# Design review: a minibinder for an AraC/XylS-type helix-turn-helix protein

The starting design is a four-helix, 72-residue minibinder modelled against an HTH araC/xylS-type domain-containing protein from a bioreactor metagenome. The target sequence may be one domain of that protein.

Target: MHEILPFFFYISSHPCITLTSEQLDSLLEYHSFLWKKVKISHNLYRREVVRGLFLAMIYEMYNFCSPYFAAEEGRNKPRQQEIFEDFLKEVSLSYKKERGVNFYARKLCITPKHLSWAVKEVSGKTAGTWIDEAVILEAKTLLKSSDMNIQQISEELNFANQSFFGKYFKHYTGMSPKEYRKK

Starting design: SFMRDLVELLVEVIKYLAEGKDDEAAEFLKKKIEEAGKKGDKYSIEKYALALSFVLGSPIYGYIMYLKALRQ

Computed backbone of the complex, before any changes:
Amino acid sequence: MHEILPFFFYISSHPCITLTSEQLDSLLEYHSFLWKKVKISHNLYRREVVRGLFLAMIYEMYNFCSPYFAAEEGRNKPRQQEIFEDFLKEVSLSYKKERGVNFYARKLCITPKHLSWAVKEVSGKTAGTWIDEAVILEAKTLLKSSDMNIQQISEELNFANQSFFGKYFKHYTGMSPKEYRKK
Amino acid sequence: SFMRDLVELLVEVIKYLAEGKDDEAAEFLKKKIEEAGKKGDKYSIEKYALALSFVLGSPIYGYIMYLKALRQ
Repeated sequence: MHEILPFFFYISSHPCITLTSEQLDSLLEYHSFLWKKVKISHNLYRREVVRGLFLAMIYEMYNFCSPYFAAEEGRNKPRQQEIFEDFLKEVSLSYKKERGVNFYARKLCITPKHLSWAVKEVSGKTAGTWIDEAVILEAKTLLKSSDMNIQQISEELNFANQSFFGKYFKHYTGMSPKEYRKK
Repeated sequence: SFMRDLVELLVEVIKYLAEGKDDEAAEFLKKKIEEAGKKGDKYSIEKYALALSFVLGSPIYGYIMYLKALRQ
């Protein structure tokens, strides 16, 4: 039985895993072909074709990432990897209430500078970027899948007011919360 | 196998995406993650969280939901 959790970590932790142009082209071909087949709703064996393409694409991604999985699986985790994982665990508890990197550093009992370095080193993204992504994905979910008005969403995500939430959301998504809900 | 089970789930989910029902698919998967968490069913938690990451186009929120479900 495959452990998929390392796959989560490698995709989210190593955004700078460099695919060759050939590897990238292969994934794009699978993606394009998959969507073409999904859209042909009247094909007798559509489900079987789509299933086969998904399986092939997932195993190809695994092939491209496998050198990183093998190296990680066979060794003790570096300290910065442990800090990054503990950071993501704390984000899962706190992202609706706390967006400041200083809060997370205090929870992990390290300096903000040390946290920022460890998260950037492991993941290629800043700690703030990870927090913002979690908040924005929650906001998008609430906008599309709930009856909450914009003020209620702002309060749920602990923004000072609806105006700050609106500016924050537009900054990261390119559109206002109201526009995103209608889309 | 886990991969086969994941692929079967993705096949069901992608028809929602093809119809522009991304939000419905995401809500269904979030509910399934919560239910699996209450049962302590780590296998299902992993499967549904990966599918949620696929629907959302990002791994962080699926990982957050995975961790929350493990703590139940």

Binder helix 1 lies along target W35, F54 and I58 and forms salt bridges with target R47 and R51. Helix 2 reaches target T141 and K144, helix 3 rests on target I4 and F8, and helix 4 spans target Y95 and the stretch from W130 to E138.

All structures and binding effects here are computed, and none has been measured. Each step applies three binder substitutions together to the reference, the best design so far.

## 1. E8Y, I14Y, A49L

Binder E8 pairs with target R47 and R51, I14 sits against target L34, W35, V38 and F54, and A49 meets target F8. The predicted call on E8Y, I14Y and A49L is much weaker binding. No reliable pose emerges. Lost charge pairing or crowding by the larger side chains could be responsible.

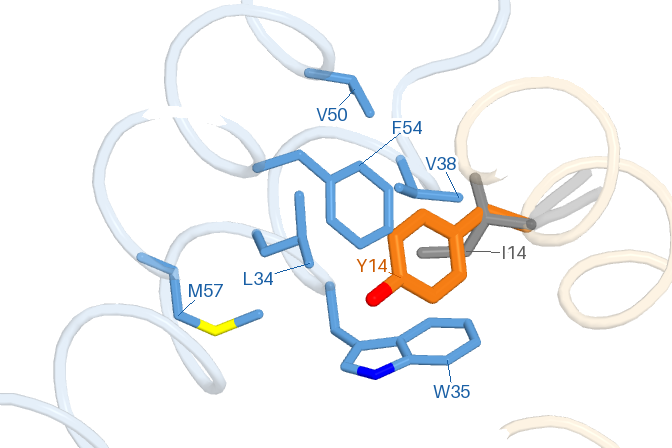
I14Y laid onto the earlier pose near target L34, W35, V38 and F54, with the old side chain gray, the new one orange and target residues blue. These views use one predicted model apiece and draw its polar contacts as dashes; the text goes by what most predictions agree on, which may be fewer bonds.

## 2. A18V, P59H, I64Y

Binder A18 grazes target W35 and V38, P59 rests on target S12, and I64 contacts target S92, Y95 and A134. In the A18V, P59H, I64Y variant, the interaction is predicted to be greatly weakened. The model cannot place it confidently. Two new aromatic rings on helix 4 may be hard to accommodate.

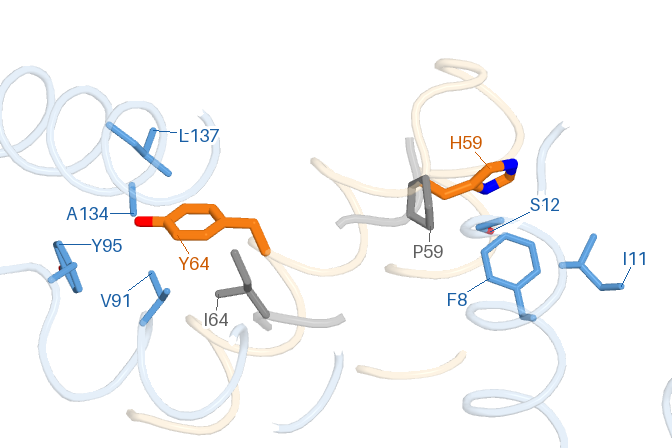
I64Y and P59H with target S12, V91, Y95 and A134.

## 3. L17F, L50V, P59K

Binder L17 leans on target W35, L50 on target I4 and F8, and P59 on target S12. When L17F, L50V and P59K are applied, binding should weaken sharply. The pose is again uncertain. Proline often suits the start of a helix, so losing it from helix 4 is one possible cause.

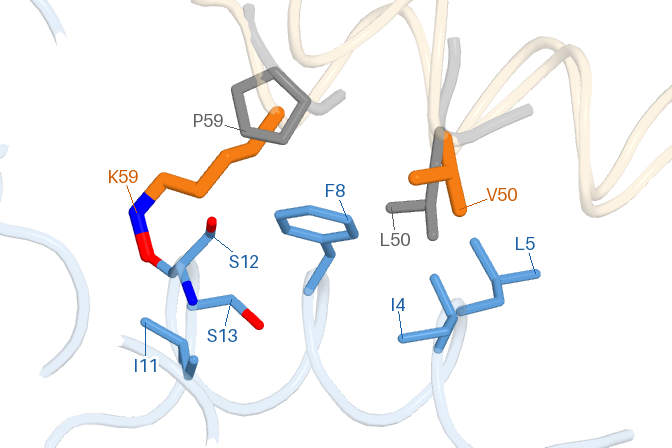
P59K and L50V with target I4, F8, I11 and S12.

## 4. I14V, L50I, K68R

Binder I14 occupies the patch around target W35, and L50 covers target I4 and F8. K68 hydrogen-bonds to target Y95, close to the like charge of target K96. For I14V, L50I and K68R, the predicted call is little change in binding.

V14 loses only target L34, and I50 moves to target F7. R68 keeps both the hydrogen bond and the unfavorable neighbor, and adds a salt bridge to target E138. These conservative swaps may trade small gains for small losses.

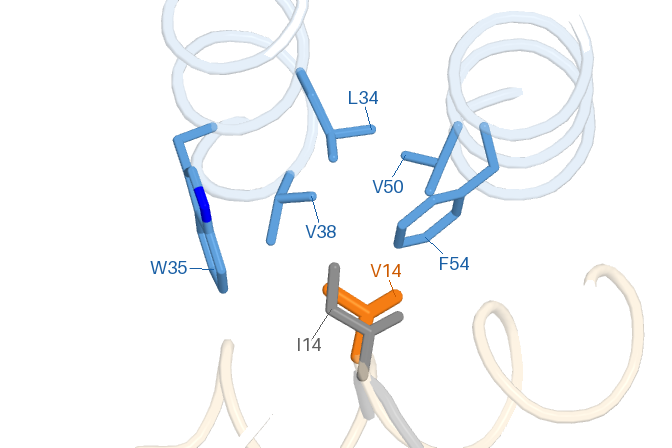
I14V with target L34, W35, V38 and F54.

## 5. M3F, L10I, L50A

Binder M3 touches target I4, I58, Y59 and Y62, L10 touches target F54, and L50 touches target I4 and F8. In the M3F, L10I, L50A variant, the modelled interaction is roughly preserved.

F3 loses target I58, I10 makes no lasting contact, and A50 only brushes the target, while binder E46 picks up target E3. This suggests that leucine is not essential at 10 or 50 in this pose.

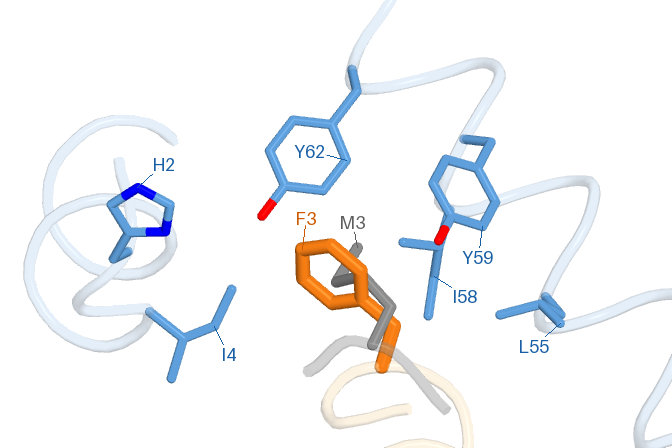
M3F with target I4, I58, Y59 and Y62.

## 6. V7Y, I14T, L56I

Binder V7 nestles against target R51, F54 and L55, I14 against the patch around target W35, and L56 against target L137. With V7Y, I14T and L56I applied, binding should fall steeply. No dependable pose results. Tyrosine may be too large for the valine's place, and threonine brings a hydroxyl to a nonpolar surface.

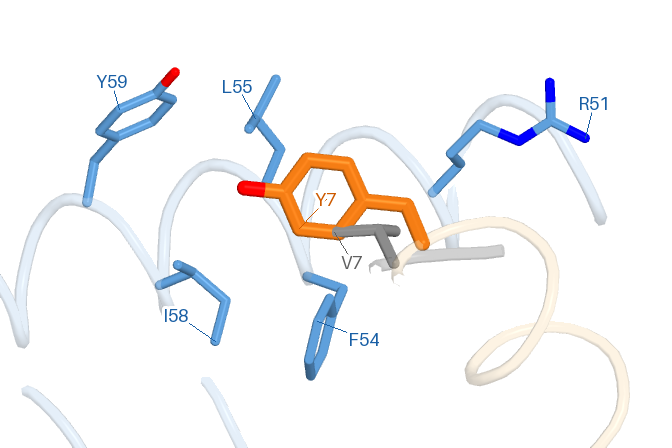
V7Y with target R51, F54 and L55.

## 7. V7L, L17F, A18G

Binder V7 contacts target R51, F54 and L55, L17 contacts target W35, and A18 skims target W35 and V38. The predicted call on V7L, L17F and A18G is a large loss of binding. The binder's position is unresolved. Glycine may loosen helix 1, though enlargement at 7 and L17F each appear in an earlier large loss too.

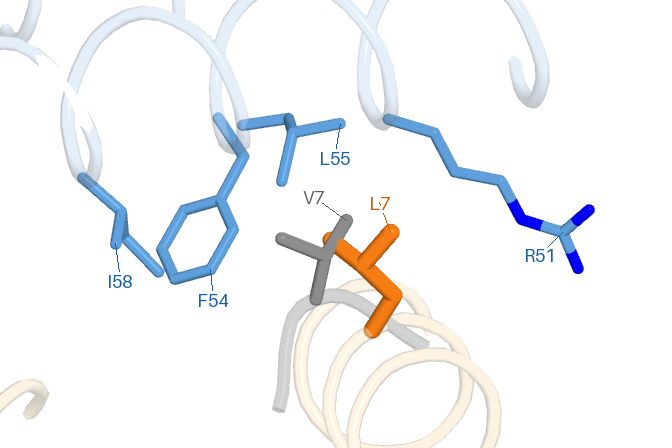
V7L with target R51, F54, L55 and I58.

## 8. A18I, D23Q, E46L

Binder A18 hardly reaches target W35 and V38, D23 lies against target K144, and E46 has no consistent partner. In the A18I, D23Q, E46L variant, the interaction is predicted to be greatly strengthened. This becomes the reference.

The pose shifts. I18 meets target V50, Q23 reaches target K140 as well as K144, and L46 settles on target F8, I11 and S12. Binder E27 gains target S145 and P59 gains target L5, while V7 leaves target R51 and E8 gives up its salt bridges. Replacing a carboxylate with leucine beside nonpolar residues plausibly helps, but the three substitutions share the credit.

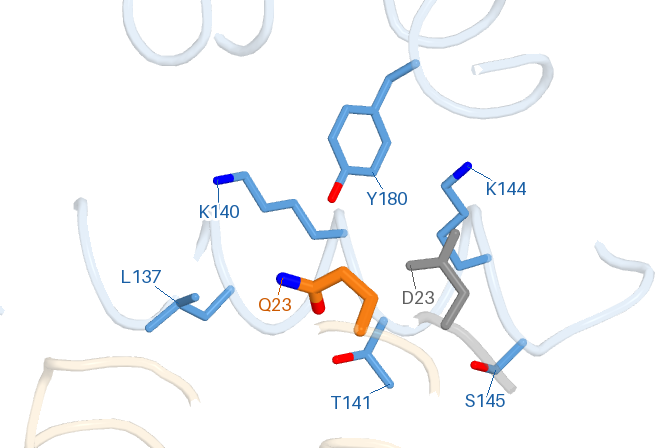
D23Q with target K140, K144 and Y180.

## 9. F2W, D22N, P59V

In the new reference, binder F2 and D22 make no persistent contact, while P59 fits against target H2, I4, L5 and W130. When F2W, D22N and P59V are applied, binding should weaken greatly. No convincing pose is found. As the only replaced residue with steady contacts, the proline is the likeliest cause.

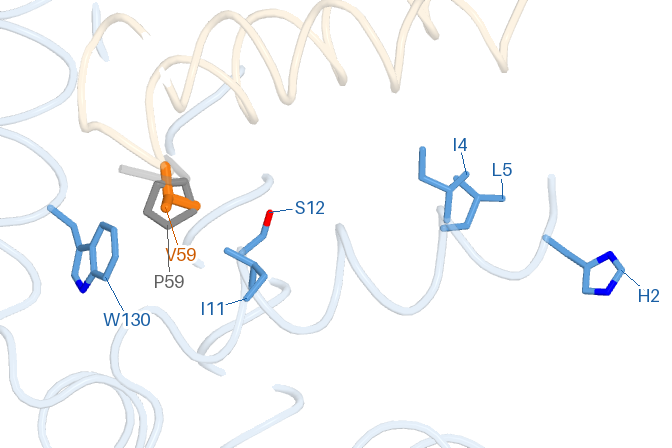
P59V with target H2, I4, L5 and W130.

## 10. I18A, Q23D, L67D

Binder I18 touches target V50, Q23 touches target K140 and K144, and L67 lies on target K89 and S92. I18A and Q23D restore starting residues, and L67D adds a charge. The predicted call is much weaker binding.

The pose moves, and all three new side chains only graze the target. Binder K30 gains target T141 and L46 gains target I4, but I14, E27 and Y66 lose target F54, S145 and F8, respectively. The shorter side chains may simply lack reach. L67D prevents a clean test of the reversions.

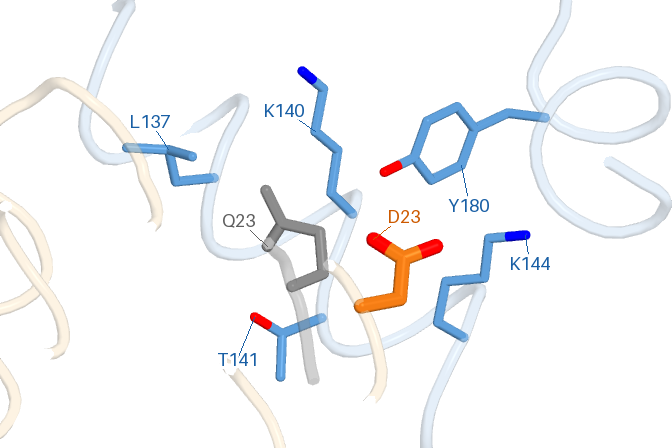
Q23D with target K140, K144 and Y180.

## 11. F54I, Y66V, K68H

Binder F54 rests on target I4 and F54, Y66 covers target F8, and K68 sits near the positive target K96. In the F54I, Y66V, K68H variant, the modelled interaction is severely weakened. It has no trustworthy pose. Short, branched side chains probably cannot replace the broad faces of two aromatic rings.

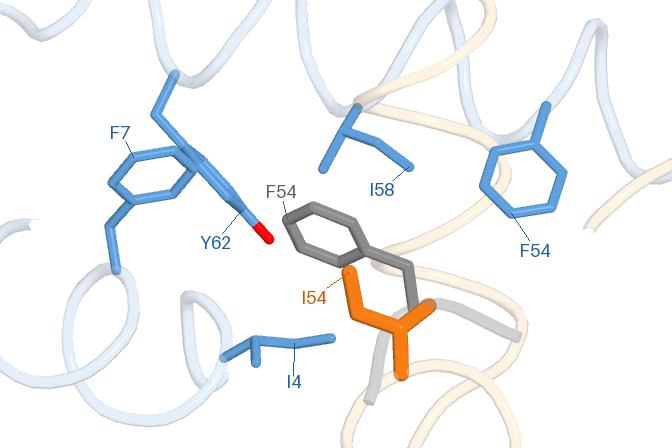
F54I laid onto the earlier pose, with target I4, F54, I58 and Y62.

## 12. I60W, I64S, K68L

Binder I60 fits against target W130, E133 and A134, I64 against target S92 and Y95, and K68 neighbors target K96. With I60W, I64S and K68L applied, binding should drop sharply. Placement is uncertain. Tryptophan may overfill one site while serine leaves the next underfilled, outweighing any relief from charge repulsion.

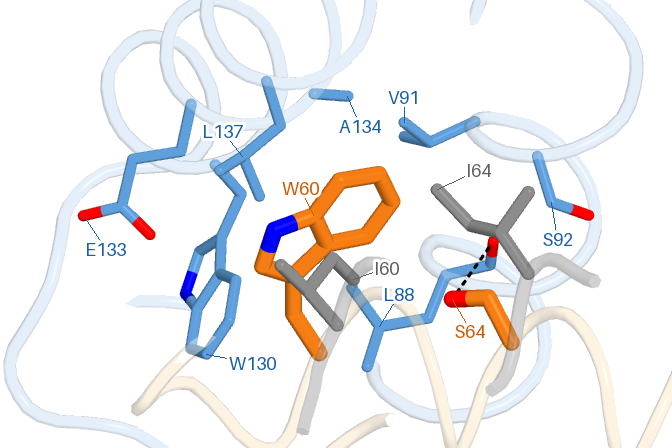
I60W and I64S with target S92, W130, E133 and A134.

## 13. G20L, V55L, I60L

Binder G20, in a loop, brushes target R47, V55 has no regular partner, and I60 contacts target W130, E133 and A134. The predicted call on G20L, V55L and I60L is greatly reduced binding. The model gives no firm pose. Position 60 may need isoleucine's particular shape, or the other changes may disturb the binder's fold.

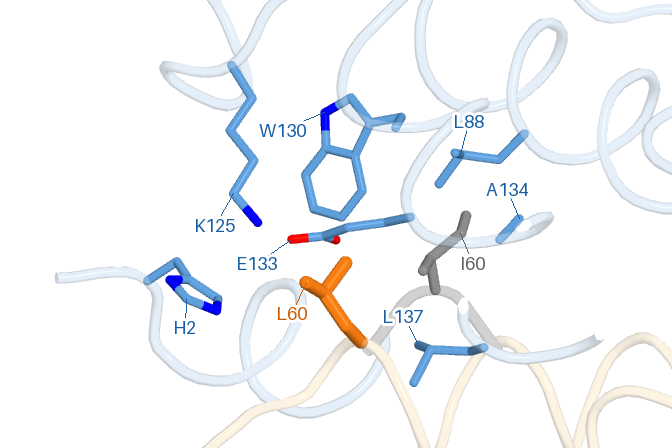
I60L laid onto the earlier pose, with target W130, E133 and A134.

## 14. L10Q, E27Q, A49G

Binder L10 lies on target F54 and I58, E27 meets target S145, and A49 just reaches target F8. In the L10Q, E27Q, A49G variant, the interaction is predicted to be far weaker. No pose is well supported. An amide against nonpolar residues and a glycine within helix 3 are both plausible costs.

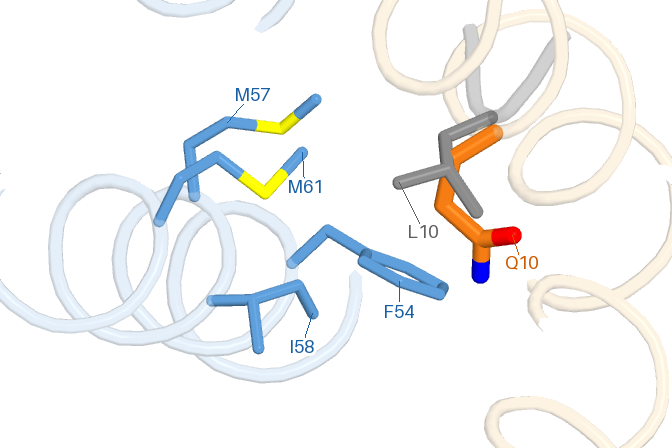
L10Q laid onto the earlier pose, with target F54 and I58.

## 15. I14A, M65Q, K68T

Binder I14 now contacts target L34, V50 and F54, M65 skims target Y95 and E138, and K68 remains near target K96. When I14A, M65Q and K68T are applied, binding should strengthen. This becomes the reference.

A14 only grazes target L34, Q65 keeps the methionine's light contacts, and T68 brushes target S92, so added packing at these positions does not explain the gain. Relief of repulsion from target K96 may contribute, although histidine and leucine at 68 accompany large predicted losses in other combinations.

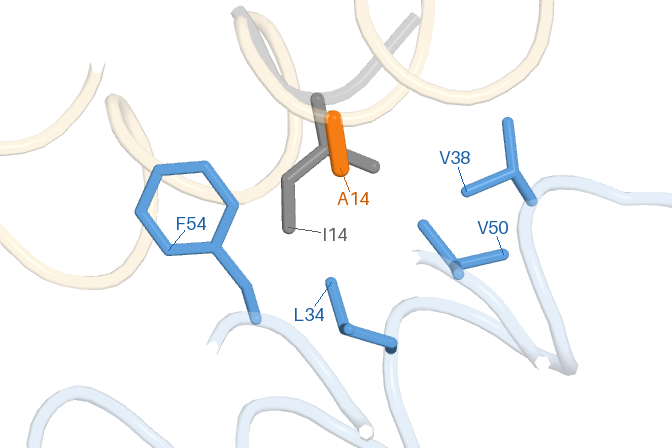
I14A with target L34, V38, V50 and F54.

## 16. K15L, I60K, Y66H

Binder K15 has no steady partner, I60 sits on target W130, E133 and A134, and Y66 covers target F8 while hydrogen-bonding to target S12. The predicted call on K15L, I60K and Y66H is a large loss of binding.

The binder adopts a different pose, in which L15 touches target R47 and neither K60 nor H66 holds a contact. Burying a charge at 60 and shrinking the ring at 66 would likely disfavor the previous arrangement.

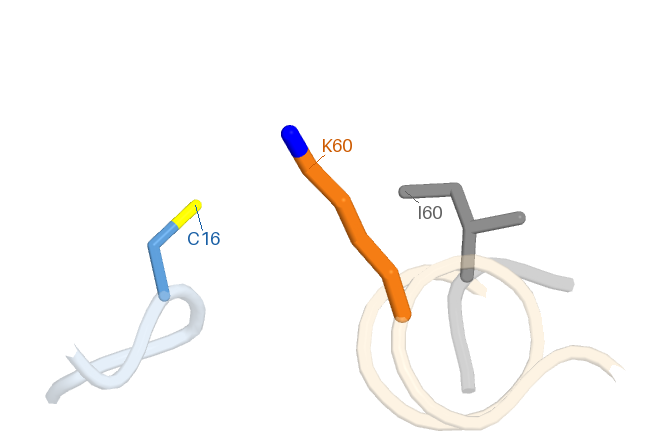
I60K near target C16, with the old binder laid onto the new pose.

## 17. L10I, V11I, Y61P

Binder L10 and V11 lightly touch target I58 and L34, respectively. Y61 lies on target L137 and E138 and hydrogen-bonds to the latter. In the L10I, V11I, Y61P variant, the modelled interaction is much weaker. Its pose is unresolved. Y61P is the leading suspect, since it removes both ring and hydroxyl and may distort helix 4.

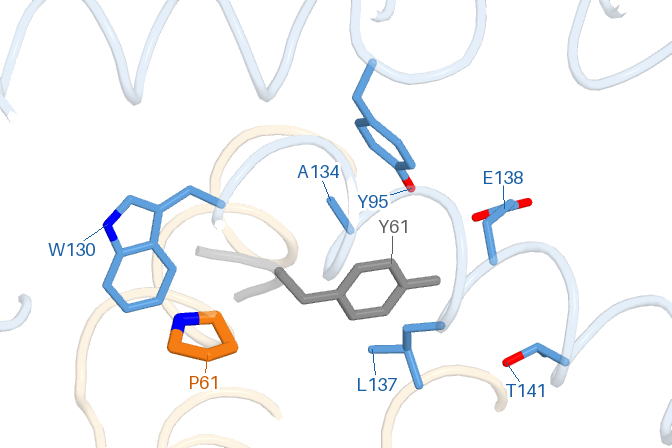
Y61P with target L137, E138 and T141.

## What the predictions favor

The best design comes from step 15 and carries I14A, A18I, D23Q, E46L, M65Q and K68T. It has a confidently modelled interface and is predicted to bind far better than the start.

Final design: SFMRDLVELLVEVAKYLIEGKDQEAAEFLKKKIEEAGKKGDKYSILKYALALSFVLGSPIYGYIQYLTALRQ

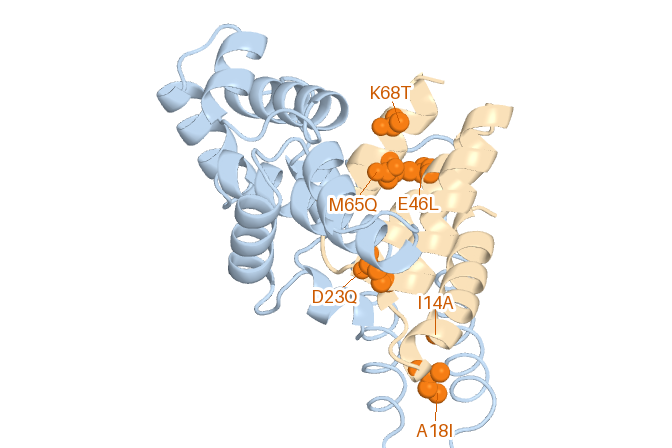
The final complex, with the target pale blue, the binder pale orange and side chains that differ from the start as orange spheres.

The predictions favor an interface carried by binder helices 3 and 4. Nonpolar L46, L50 and F54 cover the surface formed by target I4, F8, I11, I58 and Y62. Proline at 59 and isoleucine at 60 fit against target W130, while aliphatic I64 and L67 flank target S92. Tyrosines at 61 and 66 combine ring packing with hydrogen bonds to target E138 and S12, and binder Y63 covers target L5, F8 and L88.

Polar side chains suit the surrounding contacts. Binder Q23 hydrogen-bonds to target Y180, D22 pairs with target R51, and K30 pairs with target E138. The best design also has a small residue at 14, isoleucine at 18 and a neutral residue at 68, near target K96.

The predictions argue against replacing binder P59, I60, I64 or the interface aromatics F54, Y61 and Y66, and against putting glycine or proline inside a helix. Because no substitution is tested alone, these preferences remain inferences from combined changes.